Mutation series on a minibinder against an Asp23/Gls24 family protein

Target, an Asp23/Gls24 family envelope stress response protein from Bacillota: MIKIKTSELGDIDIEKEVIETIAGLATIDCYGLVGMVPIDWQSGITSILGLESIRKGVLVRSSEEGLIIDVYVIVGYGIKISEVASNVIQKVAYVVQNNTGLKVAEVNVNVKGIKVVTGK

Starting binder, 66 residues: SREGILEAIAYLRRELHVYLERMIRVLVAMRRFGASRALRREFRYVKRKIDRILMLLHERIAQLQQ

In silico complex, binder last:
């Protein structure tokens, strides 16, 4: 969800939510992922489906070297976790930089669950 | 069948990619030009498509785990 109304005190909340959403979209586009885990500790378990859950599974911070992006994911499909994590790191950094012009210093992939979906 | 479910998942992920790319373009446009009524309508449409595809993916993945 993107907050467009800025009756609050600045543009940073709007910009941050946009970056979070773009990073989340890039994350779930990677092969081997089944979802995101919301990091909203105050409200407990929320819906893990849909665009709002995707954005809430992303934490964005700034540093002098660029953005630091943490994503919280559920992995499936019997793929090696290290391969999925590497793909997510590369994809998120590329998509965020390419679409926002902001430098990404670091992407961290936090695997919070694995749904073993063994195909043949 | 298991093969049929895996084929459905692959199809849904290809569809998801199309709408994720489209959503990114909407978000970039909204950031650059502001959230006009037309952009808000497009955002809602694309979001609805993404939400449905994610729901269907979740259902298919759950079927494989039974």
């Amino acid at each position: 969800m993107i907050k467009i109304k800025t009756s609050e005190l600045g543009d940073i909340d709007i910009e941050k939510e946009v970056i979070e959403t773009i990073a989340g979209l890039a994350t779930i586009d990677c092969y081997g992922l089944v979802g995101m885990v919301p990091i909203d500790w105050q409200s407990g378990i929320t819906s893990i489906l849909g665009l709002e859950s995707i954005r809430k599974g992303v934490l964005v911070r700034s540093s002098e070297e660029g953005l630091i992006i943490d994503v919280y994911v559920i992995v499936g499909y019997g793929i090696k976790i290290s391969e999925v994590a590497s793909n997510v790191i590369q994809k998120v950094a590329y998509v965020v930089q390419n679409n926002t012009g902001l430098k990404v210093a670091e992407v961290n992939v936090n695997v919070k669950g694995i749904k073993v979906v063994t195909g043949k | 069948s298991r093969e049929g479910i895996l084929e459905a998942i692959a199809y849904l992920r290809r569809e998801l990619h199309v709408y994720l790319e489209r959503m990114i373009r909407v978000l970039v446009a909204m950031r650059r030009f502001g959230a006009s009524r037309a952009l808000r309508r497009e955002f809602r449409y694309v979001k609805r498509k993404i939400d449905r595809i994610l729901m269907l993916l979740h259902e298919r993945i759950a079927q494989l785990q039974q």

The binder began with two helices laid against the target. Its first helix met target T21, L25, I28, D29 and N99, and reached the backbone around target C30 and L33. Its second ran past target G50, L51 and I54 toward V34, K115 and V117. All structures and effects described here came from a prediction model, not from measurement, and real binding may differ.

Round 1. In the R13->K variant, the predicted bond with the target was weaker than in the parent sequence, here the starting binder. Binder R13 had hydrogen-bonded to the backbone of target I28, C30 and L33. With lysine the model could not place the binder reliably, perhaps because an amine cannot span backbone carbonyls as a guanidinium group can. R13 stayed.

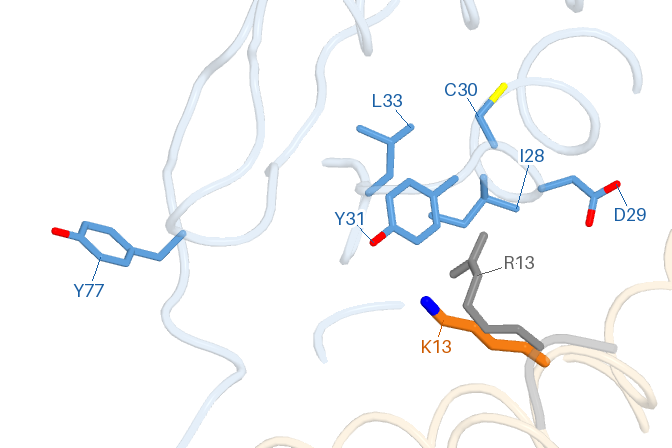
Binder R13->K near target I28, C30 and L33, with the old side chain in gray, the new one in orange and target residues in blue. Only one of the repeated predictions is pictured each time, with dashes for its possible hydrogen bonds; the text follows the consensus of the predictions, so the two can differ.

Round 2. Judged against the parent sequence, the I61->Y variant's modelled hold on the target was much firmer. Both side chains rested on target V34 from the second helix, and binder M23 gained a contact with target L51. The aromatic ring may have covered the nonpolar surface around V34 more fully. Y61 entered the parent sequence.

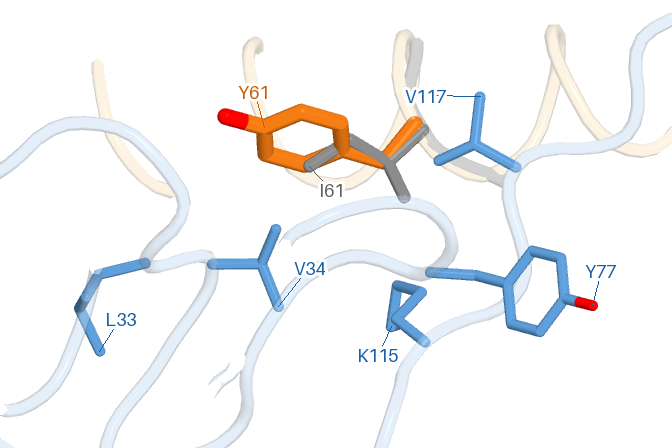
Binder I61->Y with target L33, V34 and V117.

Round 3. The predicted grip of the R13->M variant loosened sharply. Arginine had donated hydrogen bonds to the backbone of target I28, D29, C30 and L33, whereas the variant had no dependable placement. Methionine is long but lacks side-chain donors and charge, which probably accounted for the loss. The mutation was dropped.

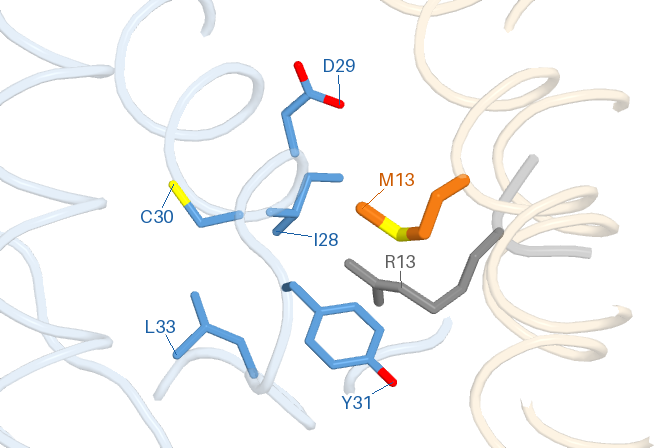
Binder R13->M beside target I28, D29, C30 and L33.

Round 4. In the Y61->V variant, the computed bond was far weaker than in the parent sequence. Tyrosine had lain against target V34, while valine made no lasting contact. Together with round 2, this suggested that the position needed a large side chain to reach the target well. Y61 was retained.

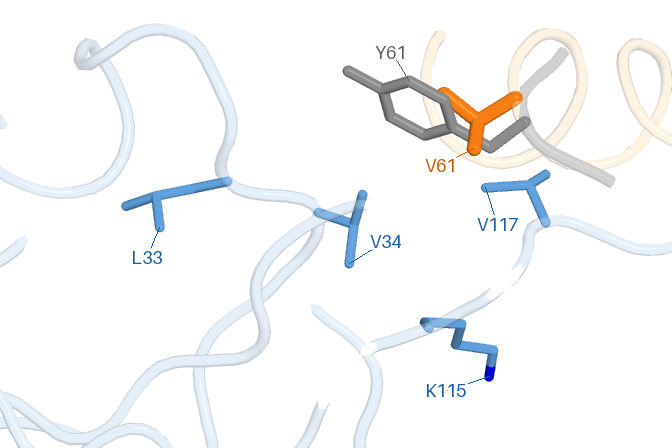
Binder Y61->V with target V34, K115 and V117.

Round 5. Compared with the parent sequence, the A62->D variant was predicted to hold the target more firmly. Alanine, late in the second helix, had made no persistent contact. Aspartate formed a salt bridge with target K115, so a complementary charge at the edge of the site was the likely benefit. D62 was carried forward.

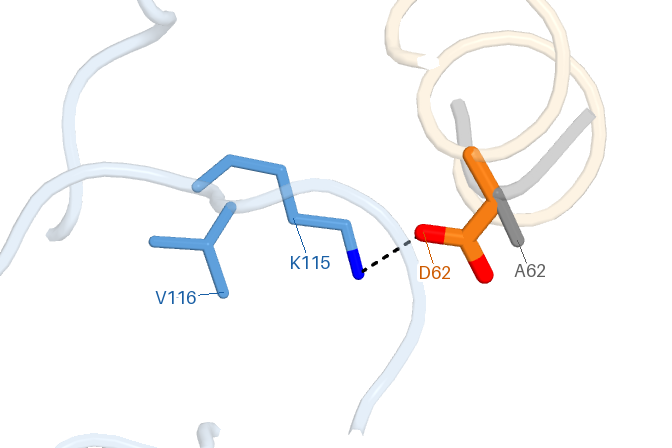
Binder A62->D near target K115 and V116.

Round 6. The modelled grip of the L54->I variant loosened. Leucine in the second helix had touched target G50, and isoleucine touched both G50 and target I54. These contacts did not explain the decline, though a beta-branched side chain may have suited the helix less well. Leucine stayed.

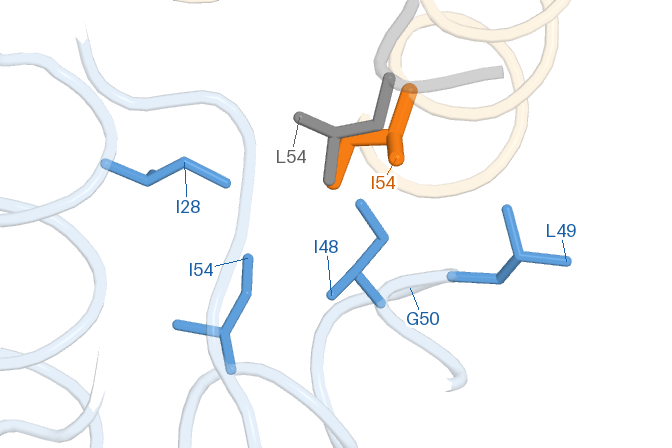
Binder L54->I with target L49, G50 and I54.

Round 7. With L27->M, the expected bond was weaker than in the parent sequence. Leucine in the first helix had sat against target I2 and T21. Methionine met target V18 and T21 instead, and binder I24 picked up target I22. The flexible methionine may have cost more to fix in place than these contacts repaid. It was not kept.

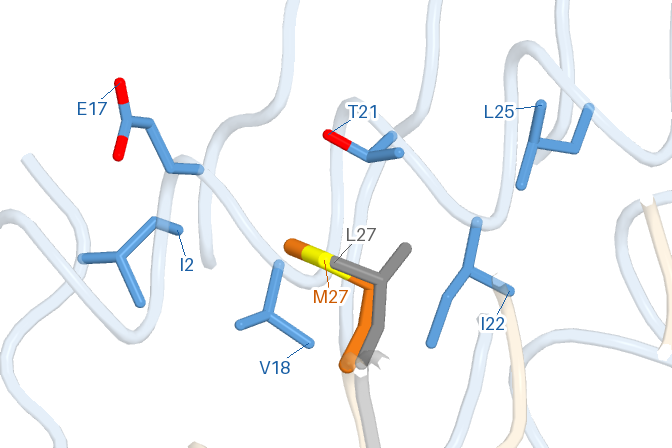
Binder L27->M among target I2, V18, T21 and I22.

Round 8. Against the parent sequence, the D51->E variant's predicted hold was much looser. Both acids hydrogen-bonded from the second helix to the backbone of target L51. Glutamate also leaned on target G50, while binder L54 lost G50 and binder H58 lost target L49. The extra methylene seemed to have disturbed the fit along this target loop. D51 remained.

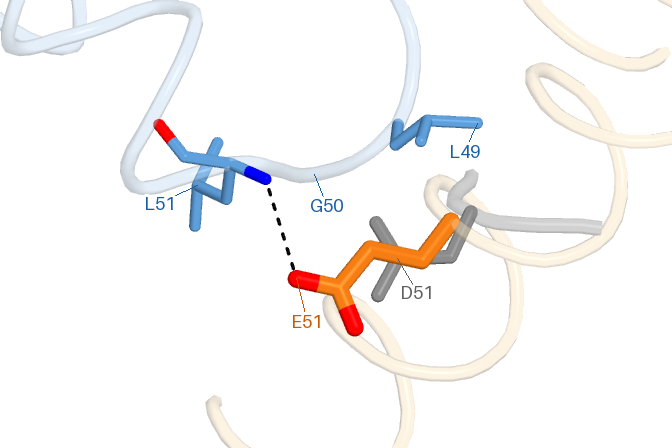
Binder D51->E beside target L49, G50 and L51.

Round 9. The computed grip of the L27->W variant loosened greatly. Leucine had fitted against target I2 and T21, but with tryptophan no trustworthy arrangement of the complex emerged. The indole was probably too bulky for the space beside the target helix. The parent sequence was unchanged.

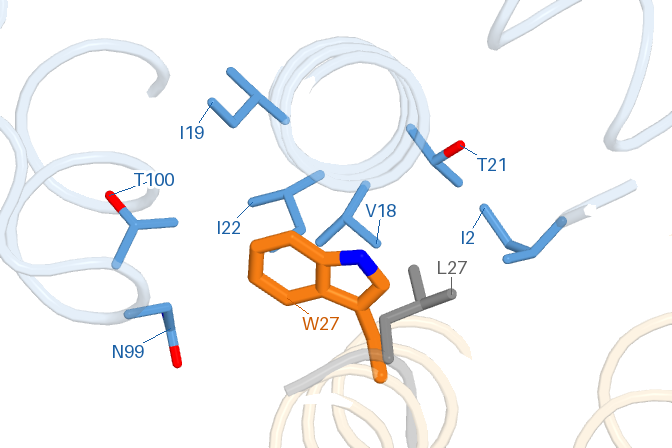
The L27->W variant laid onto the earlier design's pose, with target I2, V18, T21 and I22.

Round 10. In the Q65->N variant, the predicted bond was about as strong as in the parent sequence. Glutamine, near the binder's C-terminus, had lain along target K115, V116 and V117. The shorter asparagine touched V116 and hydrogen-bonded to its backbone, and binder D51 gained target G50. The gains and losses appeared to cancel, and Q65 stayed.

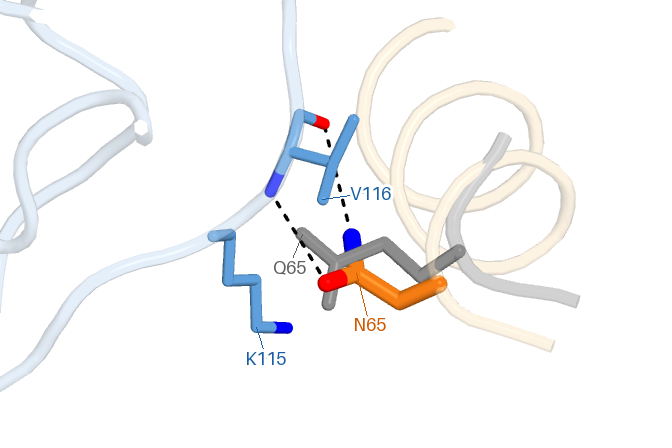
Binder Q65->N near target K115 and V116, with the old binder laid onto the new pose.

Round 11. Judged against the parent sequence, which now carried Y61 and D62, the R13->K variant's modelled hold was looser. Arginine had hydrogen-bonded to the backbone of target D29 and C30, whereas lysine bonded to that of target L33. As in round 1, positive charge alone seemed insufficient to replace arginine. R13 was kept.

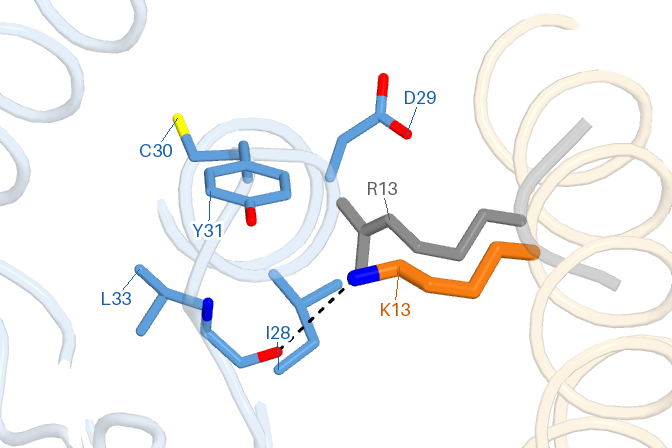
Binder R13->K with target D29, C30 and L33.

Round 12. The grip of the H17->Y variant was predicted to loosen severely. Histidine in the first helix had rested on target D29 and hydrogen-bonded to it. The variant's position on the target was uncertain, possibly because the longer tyrosine could not reproduce that close polar pairing. H17 remained.

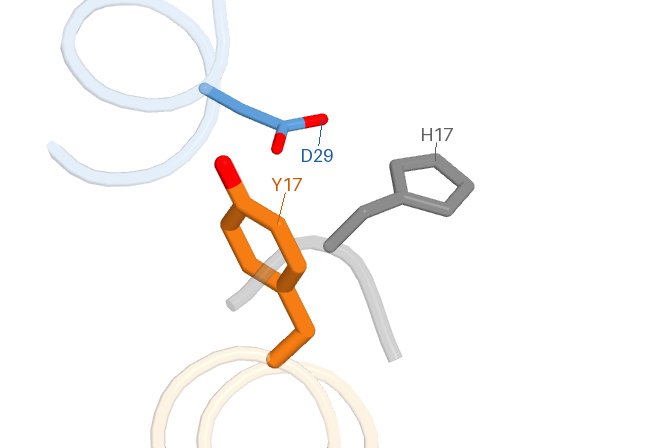
Binder H17->Y beside target D29.

Round 13. In the L20->G variant, the computed bond was stronger than in the parent sequence. Leucine, midway along the first helix, had pressed on target L25, I28 and D29, while glycine only grazed L25. However, binder L16 now reached target I28, binder I24 reached target I22, and binder I50 reached target L51. Removing bulk apparently let the surrounding nonpolar residues settle closer. G20 joined the parent sequence.

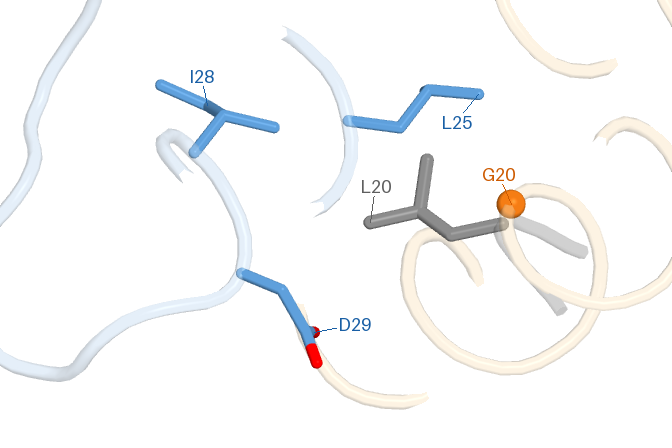
Binder L20->G with target L25, I28 and D29.

Round 14. Relative to the parent sequence, the L64->G variant's predicted hold was neither clearly firmer nor looser. Leucine at the end of the second helix had covered target V116 and V117. Glycine instead made backbone-to-backbone hydrogen bonds with target T118 and G119, and binder R2 gained a contact with T118. These may have offset the lost packing. L64 stayed.

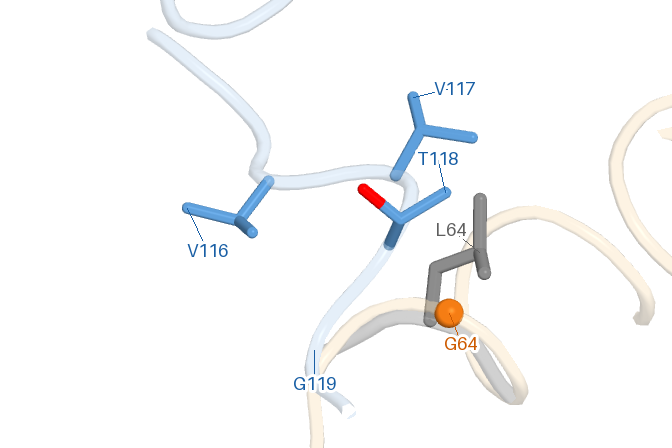
Binder L64->G along target V116, V117, T118 and G119.

Round 15. The modelled grip of the R2->K variant neither tightened nor loosened appreciably. Arginine, at the start of the first helix, had touched target G119 and hydrogen-bonded to its backbone, while lysine found no stable partner. This contact between chain ends evidently contributed little. R2 was retained.

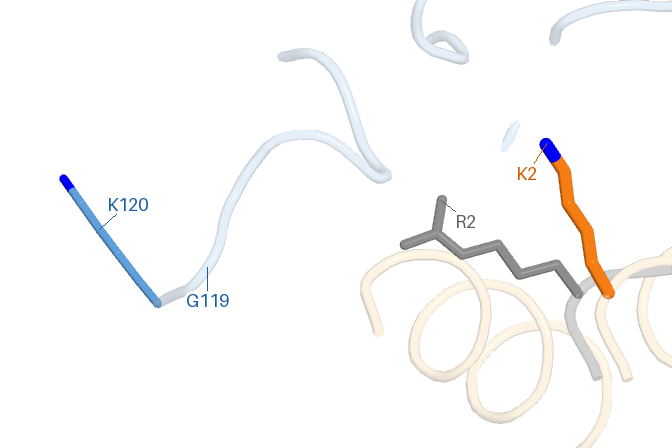
Binder R2->K near target G119 and K120.

Round 16. With A35->I, the expected bond was about as strong as in the parent sequence. Alanine in the binder's connecting loop had not consistently met the target. Isoleucine reached target I2 and I4, but binder L6 lost target T118 and binder L64 lost target V116. Contact at one end seemed to have been traded for contact at the other. A35 remained.

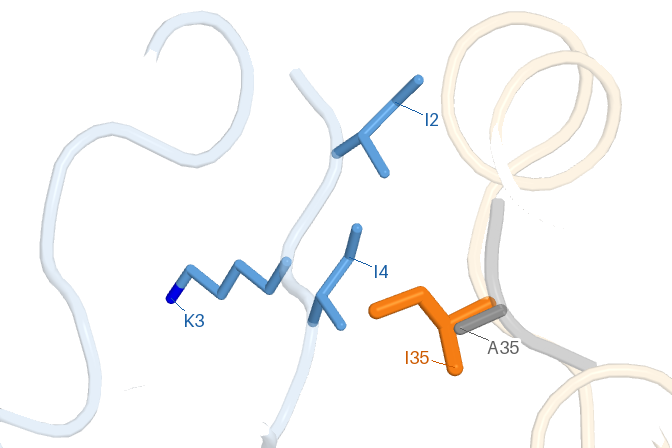
Binder A35->I with target I2, K3 and I4.

Round 17. Judged against the parent sequence, the L27->I variant's computed hold was looser. Leucine had met target V18 and T21, and isoleucine shifted to T21 and I22. Binder R13 gained a hydrogen bond to the backbone of target D29, but binder R31 no longer lay against target T100, nor binder L64 against target V116. Alongside rounds 7 and 9, this pointed to a preference for leucine's particular shape. L27 was kept.

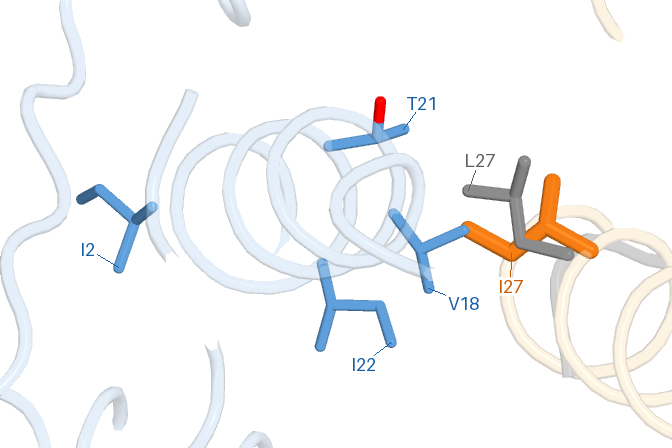
Binder L27->I among target V18, T21 and I22.

Round 18. The predicted grip of the D51->N variant was essentially unchanged. Asparagine preserved aspartate's hydrogen bond to the backbone of target L51, although binder I50 lost its contact with that residue. Set beside round 8, this suggested that length mattered more than charge here. D51 stayed.

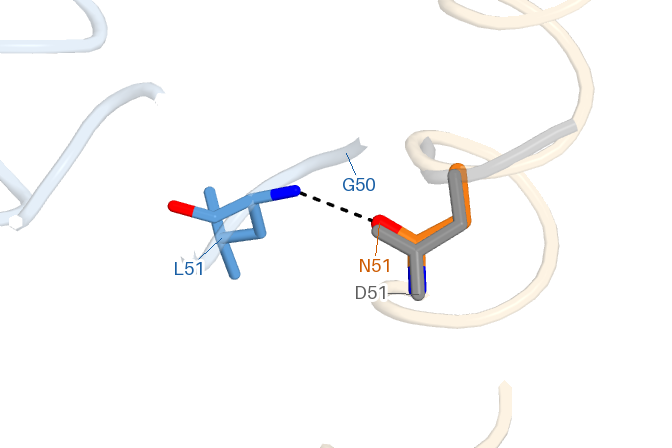
Binder D51->N beside target G50 and L51.

The best design overall carried L20->G/I61->Y/A62->D. It was predicted to bind far better than the starting binder, and its interface was modelled with confidence.

Final sequence: SREGILEAIAYLRRELHVYGERMIRVLVAMRRFGASRALRREFRYVKRKIDRILMLLHERYDQLQQ

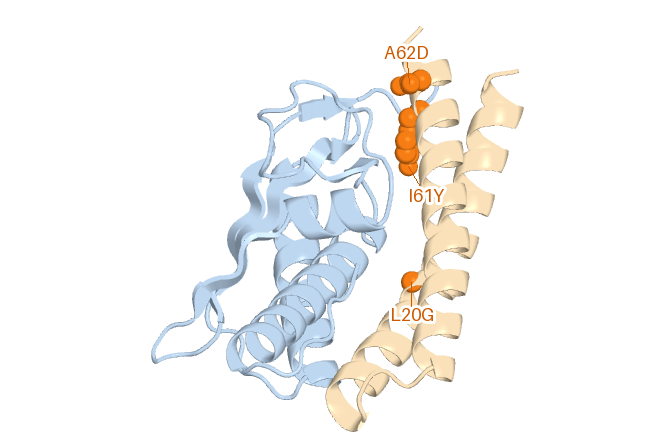
The final complex, with the target in pale blue, the binder in pale orange and the changes L20->G/I61->Y/A62->D as orange spheres.

On the binder's first helix, the predictions favored arginine at 13 to engage the backbone of target I28, C30 and L33, and histidine at 17 to pair with target D29. They preferred leucine at 27, against target V18 and T21, and glycine over leucine at 20, probably because it made room for its neighbors. Binder M23, I24 and V28 added nonpolar contact and binder R31 formed a salt bridge with target E15, though none of these was varied.

On the second helix, the predictions favored a short polar residue at 51 for the backbone of target L51, leucine at 54 beside target G50, and a large aromatic at 61 over target V34 and V117. Aspartate at 62 helped, although its salt bridge with target K115 did not persist in the final model. Binder positions 2, 35, 64 and 65 tolerated the mutations tried. The changes to avoid, by these predictions, were lysine or methionine at 13, tyrosine at 17, a bulkier or differently shaped side chain at 27, a longer one at 51, isoleucine at 54 and a small residue at 61.